# Recognition of a helical face on a PAP2 family phosphatase

A tryptophan, with its broad indole ring and single hydrogen-bond donor, marked one end of the binding site on this PAP2 family phosphatase from Paeniroseomonas aquatica. Small nonpolar side chains lay along the same helix, and a second helix contributed a phenylalanine and a pair of arginines. The starting minibinder covered this face with a four-stranded sheet and one helix. All structures and binding outcomes here were computed from models of the complex, not measured.

Target, possibly one domain of the protein: METPIRERGLRQNEFESQTAATSLTSSTFSGHCLQGIVAGCAVFEVWQHNNLLRSADSAACLAQFSVDIGDRRVFAGVHYPTDNVASWILAMNLIPHIFKEPEPILKFAKFAITERSHVYKELQKRATATVALTKPIAALDAALSI

Starting binder: SSLRIVIEAGDDVRVVRFDDEDVSPEENKDIARDLKRLMRQLDGDRSTLVVTEDRDGNLTVRITVEVN

Folding the sequences together gives this model.
């Protein structure tokens, strides 16, 4: 039943190739941030395919779960906010390779990041006052197509 | 320690792994608890969630969704 590739198409080659965008930051990726988004996307895909997403509130709760995993680590002081930026960019690039119908998944991930992440909102508030954030935020906005 | 989330709906299987070694077992348990709460909010009547832990503290959360 399970596939021989780490279960959901997170192929080592694709993951390594897409993390080569590390020139964007001086920070590392947040593994839990990345995997939190992918976990939320996996739940979203299954629920959508089976007509189980019955309300906007359900999608919002799932979105909140998806970003809370990475946000909590920033608030605990074990990751920089730009680690989450790097992980979100990677997630947006991996989704078309992981999921069969990526367009609704990309819209869900974009919604989760932009509408439910407290770290994202704080970064946007600080973007004009902190030069070190200009490039990472511009790269993220490009990955989100906004 | 690690956390594995397995989502099954009929023949459709998704697995997500949190293999980050800098994460404590307590943080992985927090994720599992949040996921339990989430499943109850999404549709508790159609899904079941079972958490297992091996002797090394590695968690597996298995979510099985009833499909019609």
């Amino acid at each position: 039943m399970e596939t021989p590739i780490r279960e959901r198409g997170l192929r080592q080659n694709e993951f390594e190739s897409q993390t080569a965008a590390t020139s964007l930051t001086s920070s590392t990726f947040s593994g839990h941030c990345l995997q939190g988004i992918v976990a939320g996307c996996a739940v979203f895909e299954v629920w959508q395919h089976n007509n189980l997403l019955r309300s906007a509130d359900s999608a919002a709760c799932l979105a909140q779960f998806s970003v809370d995993i990475g946000d909590r680590r920033v608030f605990a002081g074990v990751h920089y906010p730009t680690d989450n930026v790097a992980s979100w960019i990677l997630a947006m690039n991996l989704i078309p390779h992981i999921f069969k119908e990526p367009e609704p998944i990309l819209k869900f991930a974009k919604f989760a990041i932009t509408e439910r992440s407290h770290v994202y909102k704080e970064l946007q508030k600080r973007a004009t006052a902190t030069v070190a954030l200009t490039k990472p935020i511009a790269a993220l906005d490009a990955a989100l197509s906004i | 320690s690690s956390l594995r989330i397995v989502i099954e709906a009929g023949d459709d299987v998704r697995v997500v792994r949190f293999d980050d070694e800098d994460v404590s077992p307590e943080e992985n348990k927090d994720i599992a608890r949040d996921l339990k709460r989430l499943m109850r909010q999404l549709d508790g009547d159609r899904s079941t969630l079972v958490v297992t832990e091996d002797r090394d503290g590695n968690l597996t959360v298995r979510i099985t969704v009833e499909v019609n």

Edits always refer to the binder, and the partners of an edited residue belong to the target.

## The binder helix and the charged rim

The first variant was R4K/V13L/L38I. Arg4 and Val13 had no steady partners, while Leu38, on the binder helix, rested against Cys61, Leu62 and Phe65. The modelled interface was essentially unchanged, and the starting design was kept. Ile38 touched the same residues, suggesting that this nonpolar patch accepted either isomer.

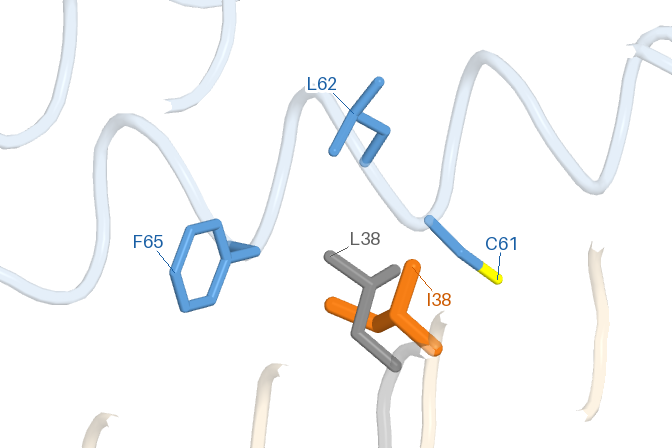
L38I beside target Cys61, Leu62 and Phe65, with the old side chain gray, the new one orange and target residues blue. Each close-up shows one of several predicted models, with close polar atoms joined by dashes; the text counts only contacts that most of the models share.

R14K/D34R altered two salt bridges. Arg14, on strand 2, paired with Glu45 and touched Ala42 and Phe99; Asp34, on the helix, paired with Arg72 and touched Phe65. The variant was predicted to bind better and became the best design so far. Lys14 kept Glu45 and Ala42 and reached Val46. Arg34 paired with Asp68, though it sat near the like charge of Arg72. That target arginine gained a salt bridge from binder Asp30 and a backbone hydrogen bond with binder Glu27. The rearranged charges may have helped, but neither edit could be credited alone.

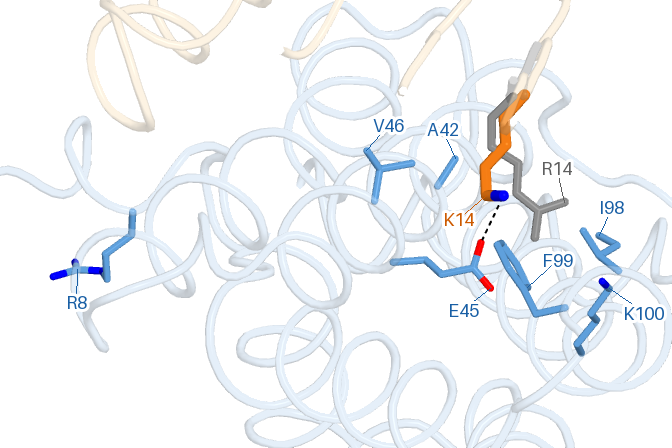
R14K with target Ala42, Glu45, Val46, Ile98 and Phe99.

## The sheet and helix over the nonpolar face

In I7V/T64I, Ile7 of strand 1 had covered Ala42, Val43 and Val46, whereas Thr64 had no lasting contact. The variant fell far behind in the prediction. It could not be placed reliably on the target, and the contacts did not reveal which edit was responsible.

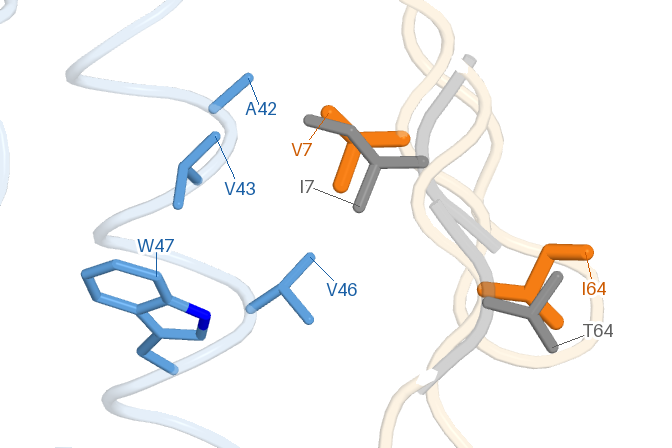
I7V/T64I near target Ala42, Val43, Val46 and Trp47.

D12K/I31L reversed the charge of Asp12, which lay near Glu45, and reshaped Ile31, which leaned on Ile69. This variant greatly underperformed in silico. No dependable binding mode emerged, although relieving a repulsion and exchanging isomers both looked harmless chemically.

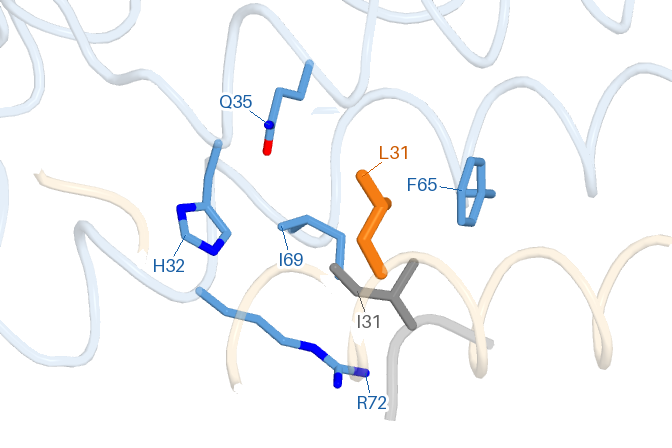
I31L among target His32, Gln35, Phe65, Ile69 and Arg72.

I7E/N28L/D30N replaced Ile7 on its nonpolar patch, Asn28 at the edge of His32, and Asp30 in its salt bridge with Arg72. The changes were computed to be highly unfavorable, leaving the binder's position uncertain. Burying a carboxylate among alanine and valines was a plausible cost, as was losing the ion pair.

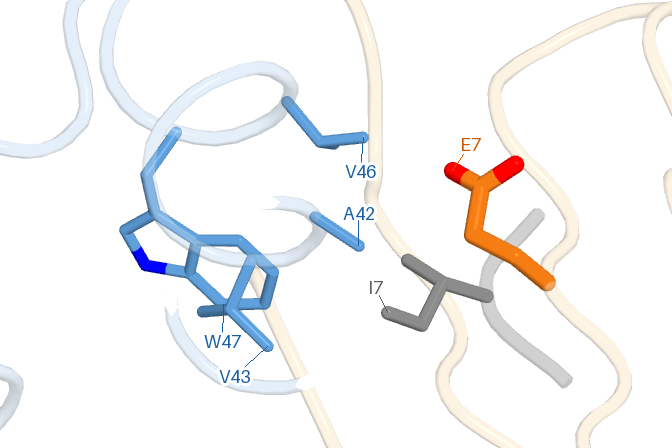
I7E, laid onto the earlier pose, with target Ala42, Val43, Val46 and Trp47.

V16A/M39F changed Val16, which met Val38 and Ala39, and Met39, which lay against Trp47. The modelled interface deteriorated. The binder shifted, so that Ala16 touched Gln35 and Phe39 touched Val43 in place of the indole, while binder Phe18 lost target Ala39. A smaller side chain on the sheet and a stiffer one on the helix may have disturbed the fit.

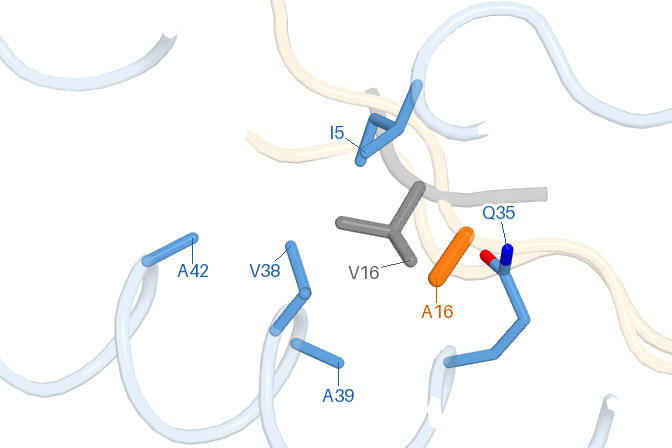
V16A with target Gln35, Val38, Ala39 and Ala42.

K14P/V65F removed Lys14 from Ala42, Glu45 and Val46, and enlarged Val65, a strand 4 neighbor of Trp47. Predicted binding was far worse, with no credible arrangement of the complex. Proline could neither pair with Glu45 nor donate a backbone hydrogen bond within the sheet, and phenylalanine may have crowded the indole.

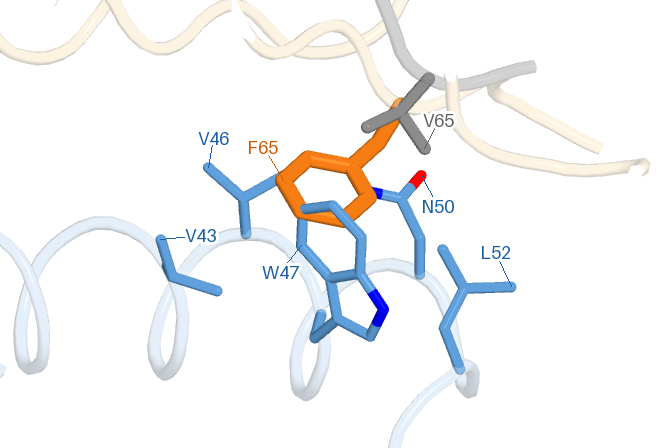
V65F, laid onto the earlier pose, near target Val46, Trp47, Asn50 and Leu52.

K14Y/L35K again replaced the partner of Glu45, this time together with Leu35, which rested on Phe65. The variant came out far behind in the prediction and found no well-defined position. In effect, it probably moved a positive charge from an acidic neighbor into nonpolar surroundings.

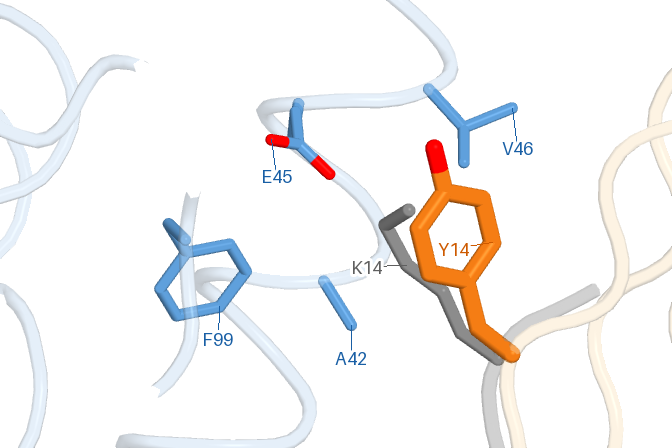
K14Y, laid onto the earlier pose, with target Ala42, Glu45, Val46 and Phe99.

D12K/D22N/M39V involved Asp12 near Glu45, the loop residue Asp22 grazing Arg73, and Met39 on Trp47. The modelled interface deteriorated sharply. Lys12 only brushed His49, Asn22 had no steady partner, and Val39 still touched Trp47. Binder Lys14 lost Val46, and binder Glu27 lost its hydrogen bond with Arg72. Both variants containing D12K had now fared badly, which cast suspicion on that edit without isolating it.

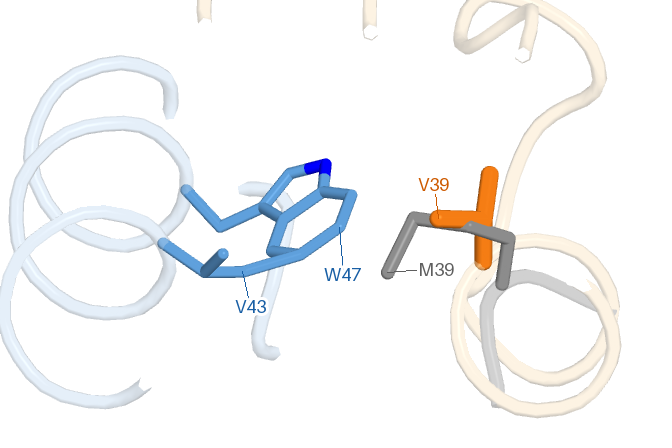
M39V beside target Val43 and Trp47.

I7V/I31L/D43M revisited Ile7, over Ala42, Val43 and Val46, and Ile31, on Ile69. It also replaced Asp43, which only skimmed Trp47 and Leu52. The variant outperformed the best design so far in silico, and all three edits were carried forward.

In a shifted pose, Val7 added Trp47 to its partners, Leu31 spread across His32, Gln35, Phe65 and Ile69, and Met43 settled against the indole. Binder Ala9 reached target Asn50, and binder Asp12 left Glu45 to hydrogen-bond with His49. A flexible nonpolar side chain probably suited the tryptophan better than a carboxylate had. I7V and I31L had each appeared in a poor variant, so their effects evidently depended on the accompanying edits, or those edits had caused the earlier losses.

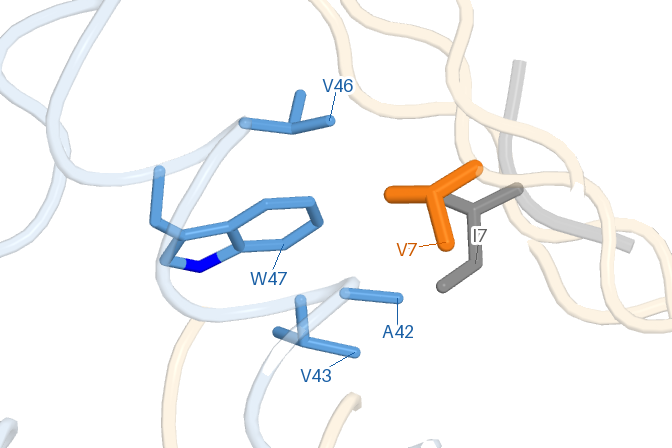
I7V with target Ala42, Val43, Val46 and Trp47.

## Strand 1 and the contacts along the helix

L3F/V7Q/L42R changed Leu3 against Gln35, Val7 on its nonpolar patch, and Leu42 against Ser58. The combination was computed to be very unfavorable, and no trustworthy complex resulted. Like glutamate before it, glutamine at position 7 would have placed a polar group against mostly hydrocarbon surface.

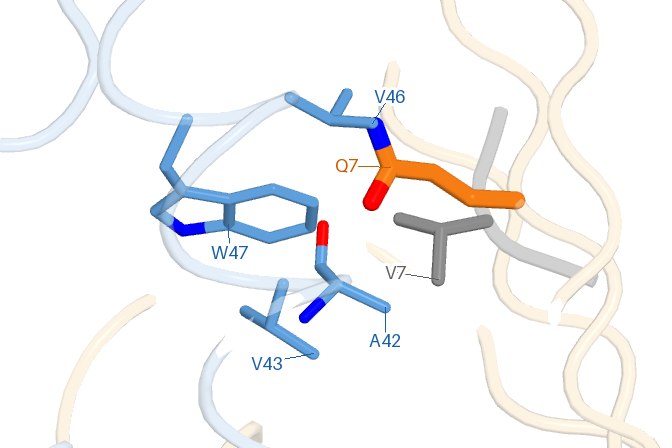
V7Q, laid onto the earlier pose, with target Ala42, Val43, Val46 and Trp47.

I5V/R46P shortened Ile5, which touched Ala39, and replaced Arg46, a loop residue in faint contact with Leu52. The variant was predicted to bind far worse, and its placement was unresolved. Valine may have fallen short of the small alanine, or proline may have strained the loop.

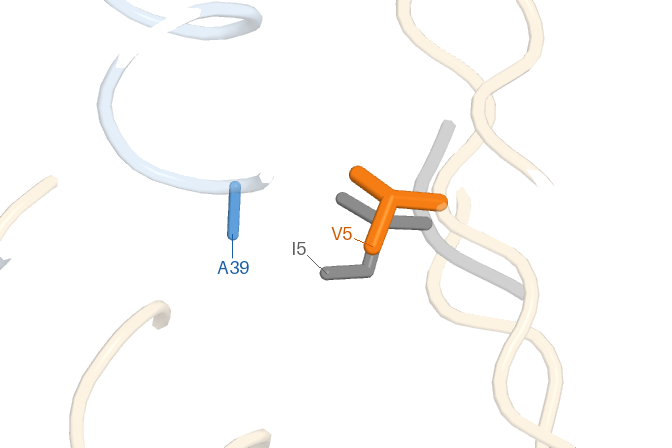
I5V beside target Ala39.

In E8I/L31N/R34K, Glu8 had only grazed Val46, Leu31 had lain among His32, Gln35, Phe65 and Ile69, and Arg34 had touched Phe65, Ile69 and Arg72. The variant underperformed badly in silico, with no convincing docked position. The likeliest cost was asparagine at position 31, a polar amide where leucine had covered nonpolar surface.

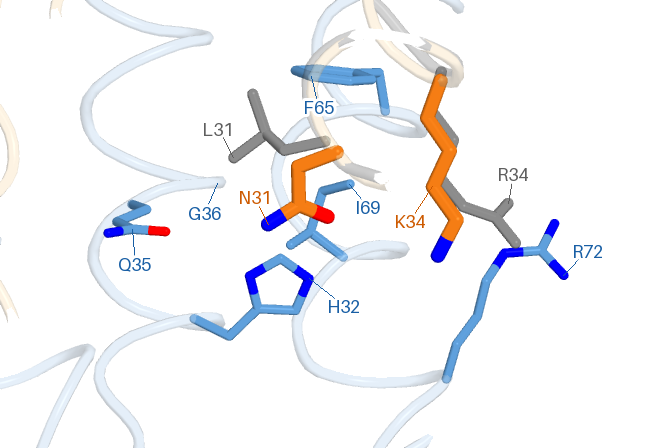
L31N/R34K, laid onto the earlier pose, near target His32, Gln35, Phe65, Ile69 and Arg72.

D20E/L42R/I63M combined the replacement of Leu42, on Ser58, with edits at two marginal contacts: Asp20 near Phe29 and Gly31, and Ile63 near Val43 and Trp47. Predicted binding was again far worse, and the orientation was uncertain. This second poor result with L42R suggested that a long cation did not suit the space between Ser58 and the indole, though the edit was never tried alone.

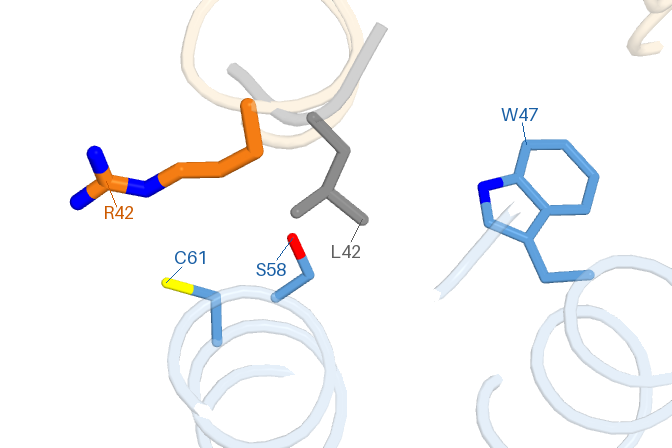
L42R, laid onto the earlier pose, with target Trp47, Ser58 and Cys61.

V7L/V23L/Q41D enlarged Val7, over Ala42, Val43, Val46 and Trp47, and Val23, against Gly31 and Gln35. It also put a charge in place of Gln41, which skimmed Cys61. The variant came out far behind in the prediction, without a reliable pose. Since isoleucine and valine had both been accommodated at position 7, branching close to the backbone may have mattered there, but the other edits could equally have been responsible.

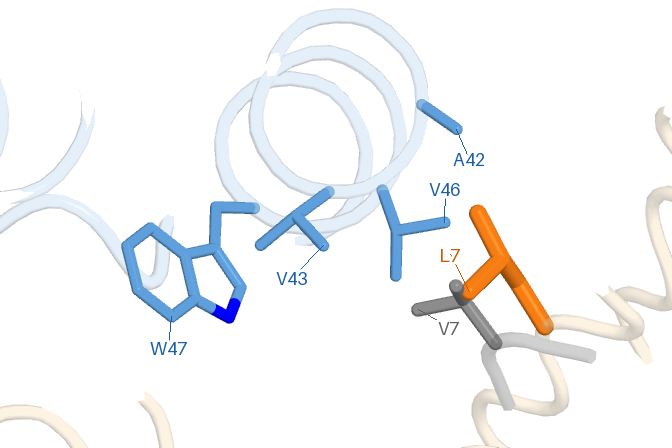
V7L with target Ala42, Val43, Val46 and Trp47.

## The indole edge and the neighborhood of Glu45

V65T changed only Val65, which lay against Trp47 and Leu52. The modelled interface improved, and this variant became the best design so far. Thr65 kept Leu52 and formed a hydrogen bond with Trp47. Threonine has nearly the shape of valine, so the gain probably came from offering the indole NH an oxygen without adding bulk. Binder Ala9 also gained a backbone hydrogen bond with Asn50, Lys14 reached Ile98 and Leu42 reached Trp47, while Val7 lost Trp47 and Arg34 lost Phe65.

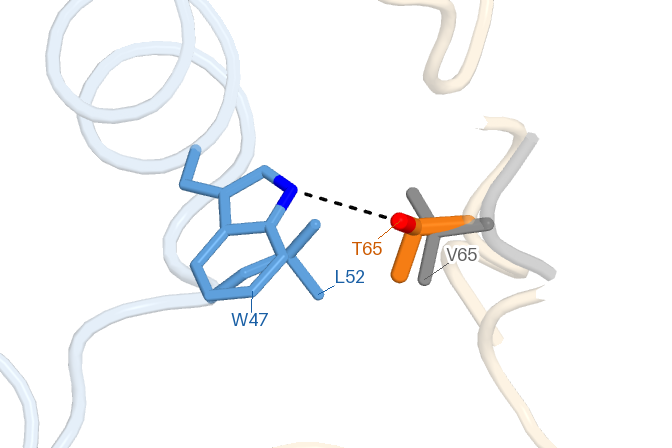
V65T beside target Trp47 and Leu52.

K14V/R34S shortened two basic residues. Lys14 had paired with Glu45, hydrogen-bonded to the backbone of Ile98 and touched Ala42 and Phe99; Arg34 had lain along Ile69 and Arg72. The variant was computed to be much less favorable. Val14 touched only Ala42 and Val46, Ser34 met Phe65, and binder Ala9 lost its hydrogen bond with Asn50. Losing the lysine's polar bonds probably outweighed any relief from repulsion at Arg72.

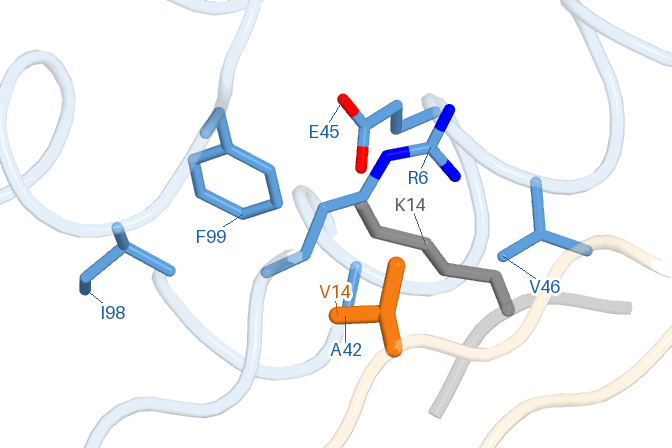
K14V with target Ala42, Glu45, Val46, Ile98 and Phe99.

K14E/D20E/L31V reversed the charge of the same lysine, lengthened Asp20 at the fringe of Phe29 and Gly31, and trimmed Leu31 between His32, Gln35, Phe65 and Ile69. The modelled interface deteriorated greatly. Glu14 touched Ala42 and Phe99 but faced the like charge of Glu45, Glu20 remained marginal, and Val31 retained only Ile69. Both repulsion and lost packing were plausible causes.

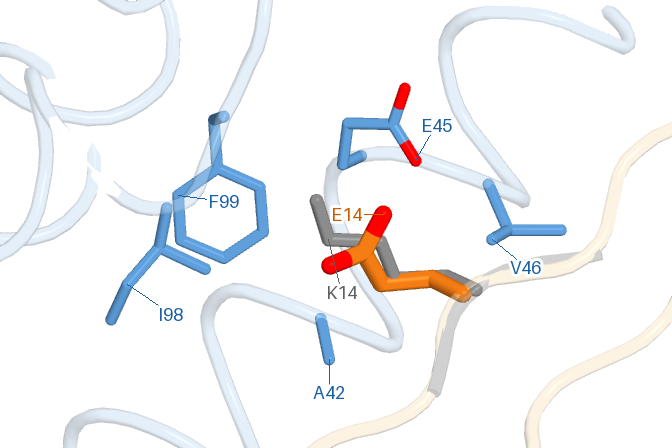
K14E with target Ala42, Glu45, Val46, Ile98 and Phe99.

## The interface as a whole

The best design overall carried I7V/R14K/I31L/D34R/D43M/V65T. It had a confidently modelled interface and was predicted to bind far better than the starting binder.

Final binder: SSLRIVVEAGDDVKVVRFDDEDVSPEENKDLARRLKRLMRQLMGDRSTLVVTEDRDGNLTVRITTEVN

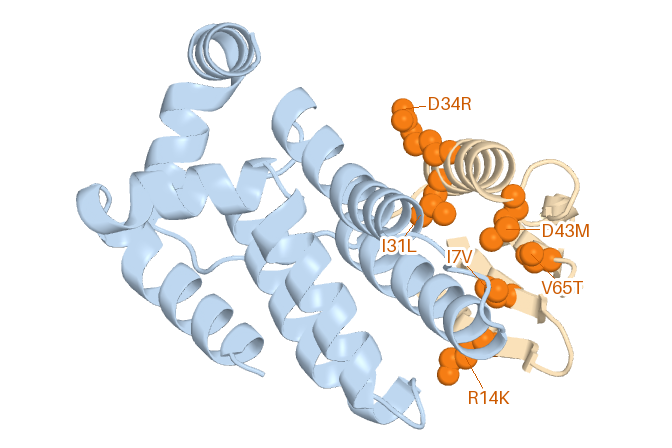
The final complex, with the target pale blue, the binder pale orange and the side chains that differ from the start shown as orange spheres.

The predictions favored surrounding target Trp47 with flexible nonpolar side chains, supplied by binder Met39, Leu42 and Met43, and giving it a small hydrogen-bonding partner at position 65. V65T was the only edit whose benefit was shown in isolation.

On the sheet, they favored valine or isoleucine at binder position 7 over target Ala42, Val43 and Val46, with binder Ile5, Val16 and Phe18 covering the stretch from target Gln35 to Ala42. Position 14 called for a long cation facing target Glu45, with lysine in the best design. On the helix, binder Leu31, Leu35 and Leu38 covered target Phe65 and its neighbors. At the rims, binder Glu27 paired with target Arg73, and binder Ala9 and Asp12 hydrogen-bonded with target Asn50.

The predictions disfavored variants with polar or charged side chains at binder positions 7, 31, 35 or 42, a phenylalanine at 39 or 65, a lysine at 12, or no positive charge at 14. Each of those changes came with other edits, so the warnings applied most firmly to the combinations tried.